# Side-chain swaps in a nanobody against a DUF1987 protein

The target is a DUF1987 domain-containing protein from a Bacteroidales bacterium.

Target sequence: MEHIVSAGNMKTPWVNLDPEKGLIELGGRSIPENTESVYRPLIEWLEEYIAAPKDTTTVRVDFEYFNSSSAKYLIRFLEYFTNIRDNGKEVIINWYYDDDELLEYGEDFQDVLEMKFNFFPAKEFKKF

Starting nanobody, numbered sequentially along the chain: QVQLVETGGGLVQAGGSLRLSCVASGGTDSIDKIGWFRQAPGKERDFVAGIRVFNGRTYYQDSVKGRFTISRDNAKNTVYLQMNSLKPEDTAVYYCKARVDGGSVDGKYYDVWGRGTLVTVSS

Here is the predicted structure of the unmutated complex.
Amino acid sequence: MEHIVSAGNMKTPWVNLDPEKGLIELGGRSIPENTESVYRPLIEWLEEYIAAPKDTTTVRVDFEYFNSSSAKYLIRFLEYFTNIRDNGKEVIINWYYDDDELLEYGEDFQDVLEMKFNFFPAKEFKKF
Amino acid sequence: QVQLVETGGGLVQAGGSLRLSCVASGGTDSIDKIGWFRQAPGKERDFVAGIRVFNGRTYYQDSVKGRFTISRDNAKNTVYLQMNSLKPEDTAVYYCKARVDGGSVDGKYYDVWGRGTLVTVSS
């Protein structure tokens, strides 16, 4: 299955969907004019990945900002990882945040999905 | 433009109950969070309770947990604050606030406030 890489732009997230490493990363900004067109291909990719996932799947969610319409698709995307966990494979979800709103979204998603997220504040990742 | 109208304020005895309503109109699909703040005389506006619209998760100031309940009626675009076991220190003007996202135009939230409703709790 395809390794998907996109740099994103000011309105769409960057993504790295690496099926061989079991590494699924997305972040940046998500305020697309057509939210479904951005997220539907990612969801379709993930539907294929979860049919034969790696023993460990590592997810990085690293947004600067996403709007409410994107939040609805992001939770649907993340929900697929409950299928991996429920079938006995390991899922690690790493949620990065640089403000309280992003932290609250991560906590909301963790609660709704009944999955453990690891939370990483941006202030602990200093840039040199 | 989102507009918020509060109702339900009034005078109540300590230990009593009161229910506040906040009706939202205009562009309500862009509301991310909605809730209540209060301002006692001579103090700043303080958070009381809120609800995240897309999943219904609720948030409460510690001093009101177990006494106040926030809820939302999606069909009426209305948020309620049920206030039980009221104390004189709950006396304040209660404001409805909505946090509204910028859609696809910009990457920031905007705050919209109602005009407030007075709650007086007498001892």

All structures and binding effects here are computed predictions, and none has been checked by experiment.

## 1. K33R

If the binder takes K33R, its complex is predicted to form less readily. The swap keeps a positive charge in CDR1 but makes the tip bulkier. Neither version docks reliably, so contacts cannot explain the drop. The starting design remains the parent, meaning the best design so far.

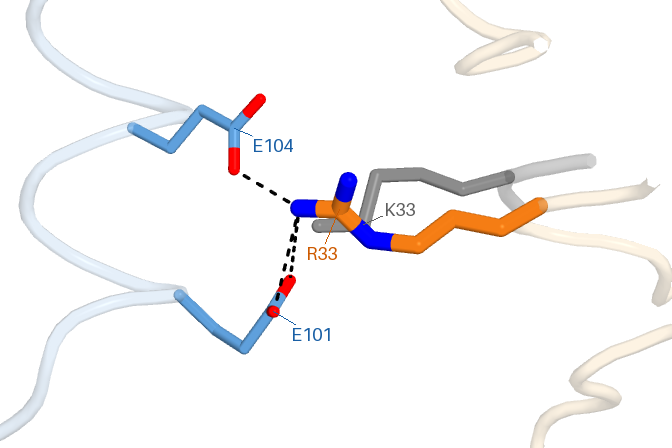
K33R with target Glu101 and Glu104, showing the old side chain in gray, the new one in orange and target residues in blue. Each close-up shows one of several predicted models, with close polar atoms joined by dashes; the description keeps to bonds found in a majority of the models.

## 2. R52S

Consider R52S: relative to the parent, predicted affinity is lowered. A long, positive CDR2 side chain becomes short and neutral, but with both placements uncertain, no particular contact can be blamed.

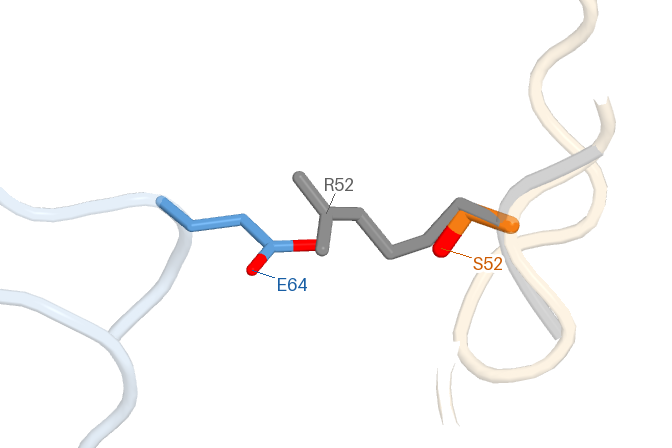
R52S with target Glu64, the old binder laid onto the new pose.

## 3. Y109R

For Y109R, the predicted call is enhanced binding. The nanobody now settles into a definite position, with Arg109 in CDR3 lying against target Tyr65 and hydrogen-bonding to the backbone of target Phe66. Arginine's reach and hydrogen-bond donors probably help anchor the loop. This mutant becomes the parent.

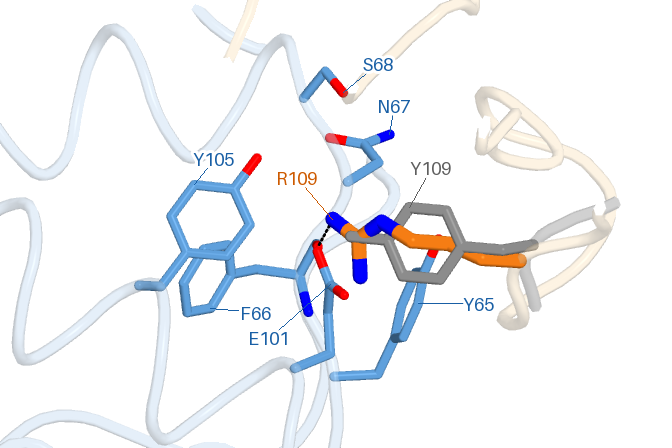
Y109R with target Tyr65, Phe66, Asn67, Ser68, Glu101 and Tyr105.

## 4. D101N

Computed against the parent, D101N is strongly negative for binding. Binder Asp101 in CDR3 rests on target Asn67 and hydrogen-bonds to both the backbone and side chain of target Ser68. The mutant has no reliable placement. Asparagine is nearly the same size, which suggests that the carboxylate, with its charge and paired acceptor oxygens, is what matters.

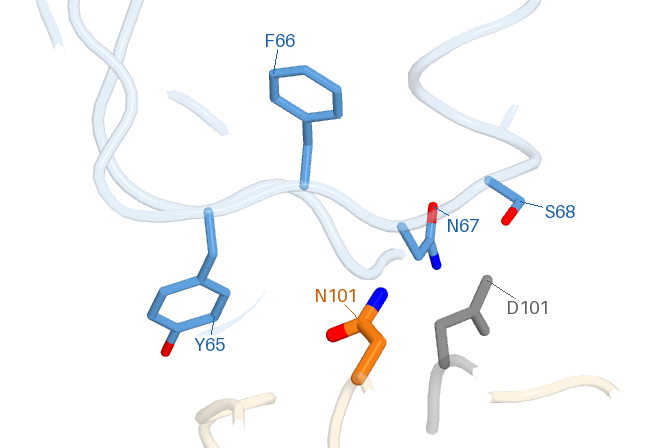
D101N with target Tyr65, Phe66, Asn67 and Ser68.

## 5. K108W

If K108W is tested, it is expected to come out far behind the parent. Binder Lys108 in CDR3 hydrogen-bonds to target Tyr65 through its own backbone. Tryptophan could make that bond too, yet docking becomes uncertain, perhaps because the added bulk or lost charge disturbs the loop.

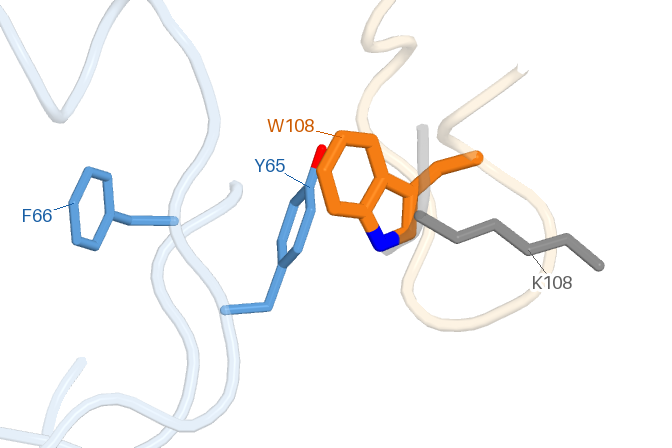
K108W laid onto the parent's pose, with target Tyr65 and Phe66.

## 6. G102D

With G102D, the complex is predicted to form much less readily. Binder Gly102 only grazes target Tyr65, so contacts say little about why the mutant loses its defined position. CDR3 may need glycine's backbone freedom here, or may tolerate another acid beside its Asp101 poorly.

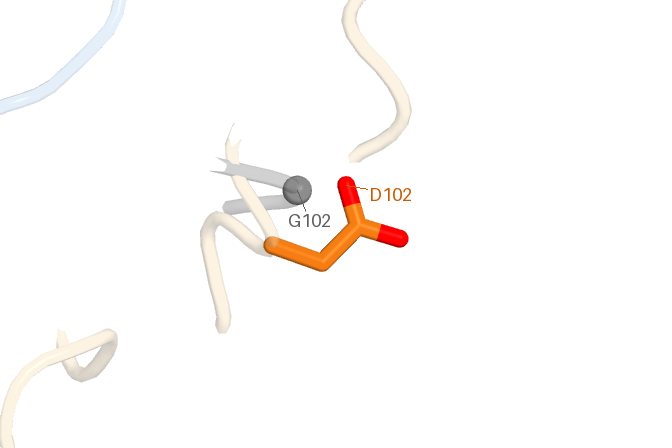
G102D, with no target residue close enough to draw.

## 7. K108Y

Take K108Y: modeled affinity falls far below the parent's. The arrangement in which the binder's backbone bonds to target Tyr65 is again no longer dependable. Both aromatics add a ring and remove a positive charge, so these mutants cannot separate the two causes.

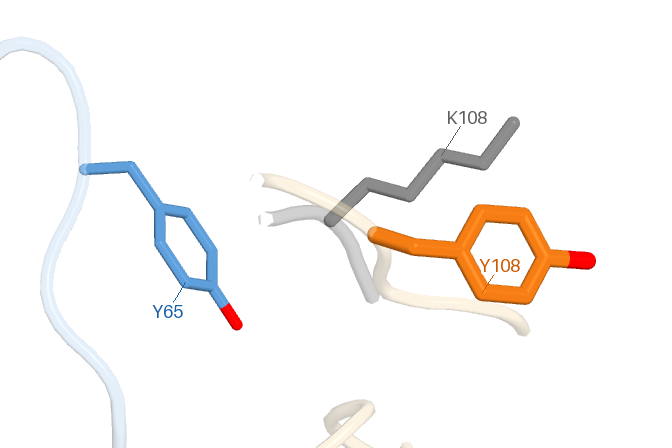
K108Y with target Tyr65.

## 8. R109L

The prediction for R109L is sharply reduced binding. Leucine could still lean on target Tyr65, but its side chain cannot donate a hydrogen bond to the backbone of target Phe66, and no convincing complex emerges. Since tyrosine also trails arginine here, a hydrophobic surface alone seems insufficient.

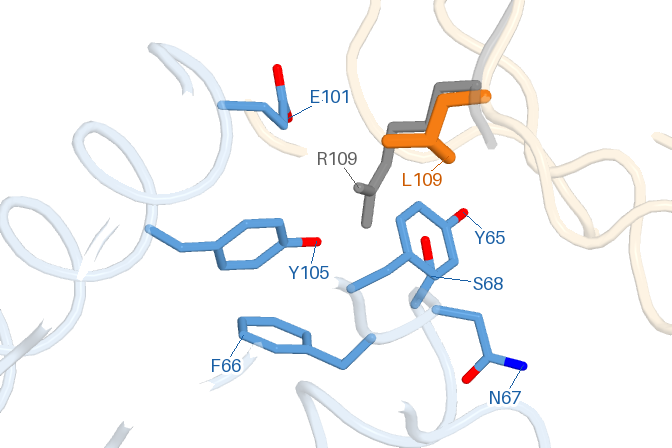
R109L laid onto the parent's pose, with target Tyr65, Phe66, Asn67, Ser68, Glu101 and Tyr105.

## 9. D101Y

D101Y computes as heavily negative for binding versus the parent. A large ring replaces the compact acid that holds target Asn67 and Ser68, and the binder's placement becomes unclear. Together with D101N, this points to a specific need for the carboxylate.

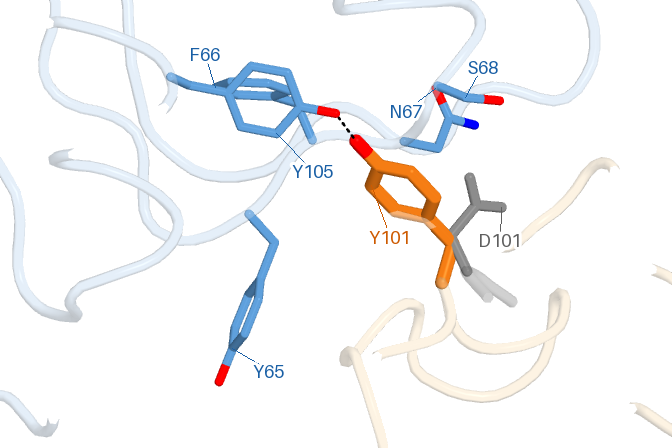
D101Y with target Tyr65, Phe66, Asn67, Ser68 and Tyr105.

## 10. D32N

In a test, D32N is predicted to finish behind the parent. Binder Asp32 in CDR1 sits near the like charge of target Glu101, but it also hydrogen-bonds to target Ser68 and Tyr105 and rests against that tyrosine. Asn32 keeps only the Ser68 bond.

Contacts around target Asp108 shift too: binder Phe54 and Asn55 gain them, while Arg57 loses its packing and Tyr59 its hydrogen bond. Relieving the repulsion apparently does not repay these losses.

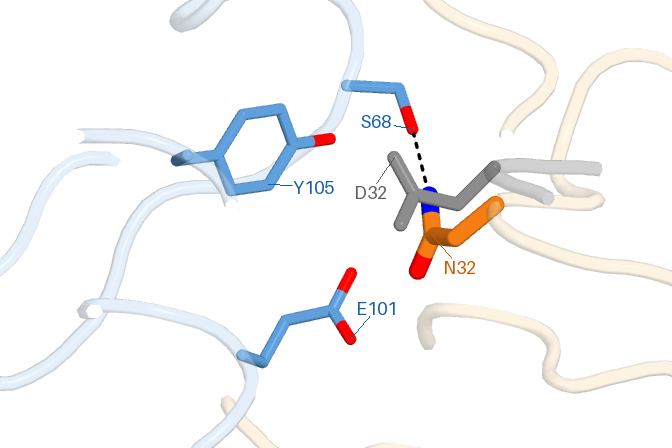
D32N with target Ser68, Glu101 and Tyr105.

## 11. R52L

If the binder undergoes R52L, the complex is expected to form far less readily. In the parent, Arg52 makes salt bridges to target Glu101, Glu104 and Asp108 and lies against Tyr105. Leucine offers this acidic helix no countercharge, which probably explains why the mutant finds no clear binding position.

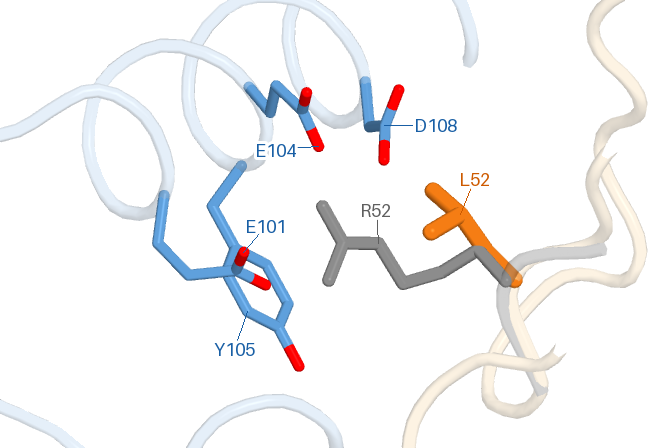
R52L laid onto the parent's pose, with target Glu101, Glu104, Tyr105 and Asp108.

## 12. N55L

Consider N55L: predicted affinity rises far above the parent's. Binder Asn55 in CDR2 only brushes target Asp108 and Val112, whereas leucine nestles against both, plus Ile75 and Phe109. Binder Phe54 also gains contact with target Ala71.

Covering this largely hydrophobic patch likely outweighs the loss of the salt bridge from binder Arg52 to target Glu101. The parent is now Y109R/N55L.

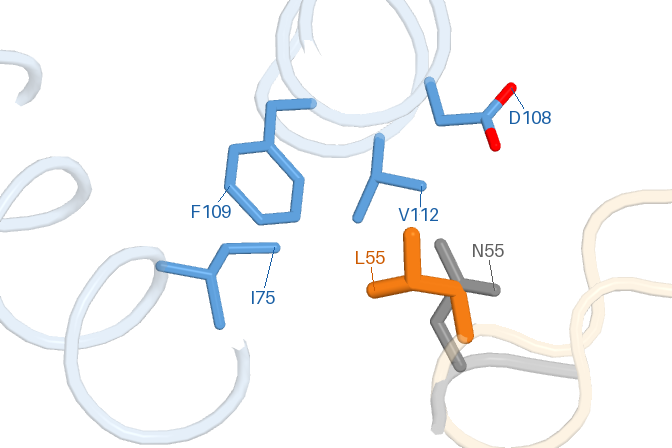
N55L with target Ile75, Asp108, Phe109 and Val112.

## 13. R57N

For R57N, the predicted call is stronger binding. Binder Arg57 in CDR2 lies against target Asp108 and Asp111 and forms salt bridges with both. Asn57 gives up those bridges, stays against Asp108 and hydrogen-bonds to its backbone. Meanwhile, binder Phe54 loses its packing against target Phe109, as does binder Leu55 against target Val112.

With those losses, contacts do not fully explain the gain. A short side chain bonded to backbone may cost less to immobilize than a flexible arginine. The parent becomes Y109R/N55L/R57N.

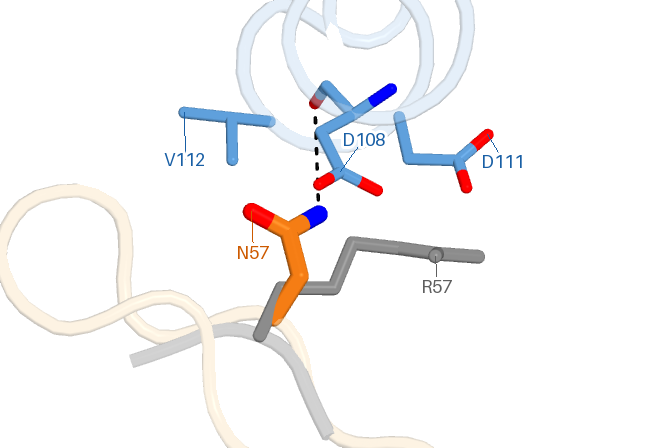
R57N with target Asp108, Asp111 and Val112.

## 14. N57D

Computed against this parent, N57D is strongly negative for binding. Aspartate lacks the amide donor that presumably bonds to the backbone of target Asp108, and it brings negative charge near target Asp108 and Asp111. Either could account for the loss of reliable docking.

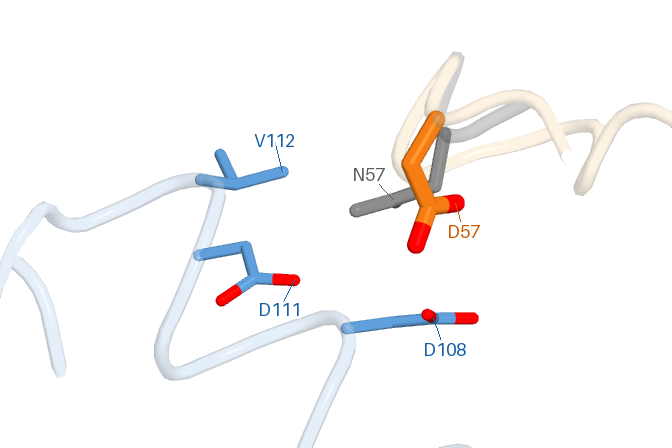
N57D laid onto the parent's pose, with target Asp108, Asp111 and Val112.

## 15. D106E

If D106E is tested, it is expected to come out about level with the parent. Binder Asp106 in CDR3 skims target Tyr65, and glutamate adds only a glancing touch on target Ile31. Binder Tyr59 gains contact with target Glu104, to no clear benefit. This peripheral position seems to accept either acid, and the parent stays.

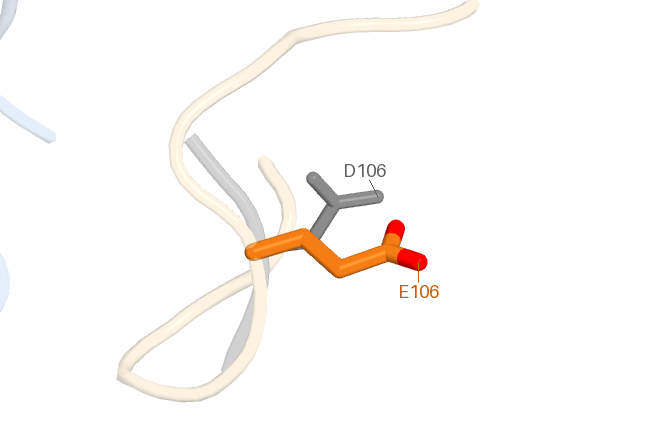
D106E, with no target residue near enough to draw.

## 16. R52G

With R52G, the complex is predicted to form much less readily. Glycine makes no lasting target contact, forfeiting arginine's salt bridges to target Glu104 and Asp108 and its packing against Tyr105. Binder Asp32 also loses its bond to target Ser68, while binder Leu55 loses its packing and Asn57 its hydrogen bond at target Asp108.

Binder Lys33 picks up a salt bridge to Asp108, and binder Phe54 and Leu55 regain target Phe109 and Val112, respectively, but this evidently falls short. Arg52 appears to help position its neighbors.

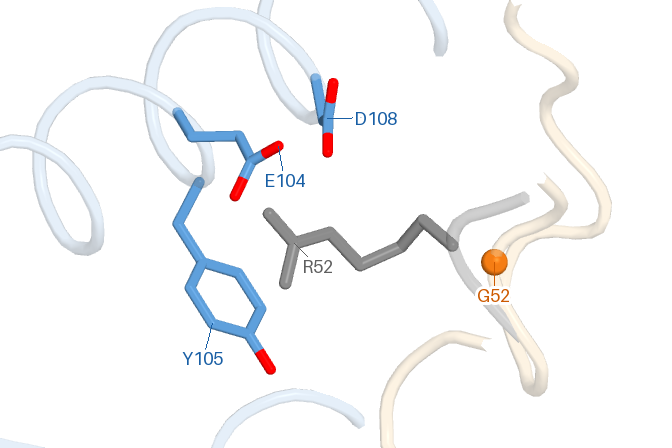
R52G with target Glu104, Tyr105 and Asp108.

## The best design and what the target favors

The best design is N55L/R57N/Y109R, predicted to bind far better than the start, with a confidently modeled interface.

Final sequence: QVQLVETGGGLVQAGGSLRLSCVASGGTDSIDKIGWFRQAPGKERDFVAGIRVFLGNTYYQDSVKGRFTISRDNAKNTVYLQMNSLKPEDTAVYYCKARVDGGSVDGKRYDVWGRGTLVTVSS

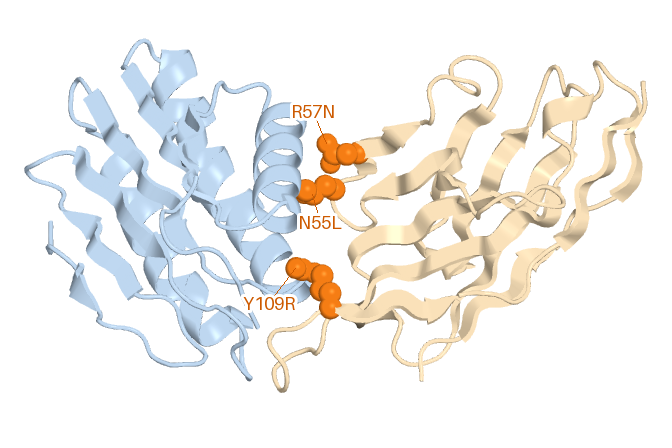
The whole final complex, with the target pale blue, the binder pale orange and the side chains changed by N55L/R57N/Y109R as orange spheres.

Along the target's acidic helix, the predictions favor well-placed positive charges. Binder Arg52 pairs with target Glu104 and Asp108, supported by binder Lys33 at Glu104 and Arg99 at Glu101. The neighboring target patch at Ile75 and Phe109 suits hydrophobic side chains, namely binder Leu55 with Phe54 alongside. At binder position 57, a neutral amide is preferred to arginine or aspartate.

From target Tyr65 to Ser68, the predictions favor precise hydrogen bonding: arginine at binder position 109, and aspartates at 101 and 32, the latter also engaging target Tyr105.

They disfavor removing binder Arg52, neutralizing either of those aspartates, putting aromatics at binder position 108, or introducing aspartate at 57 or 102.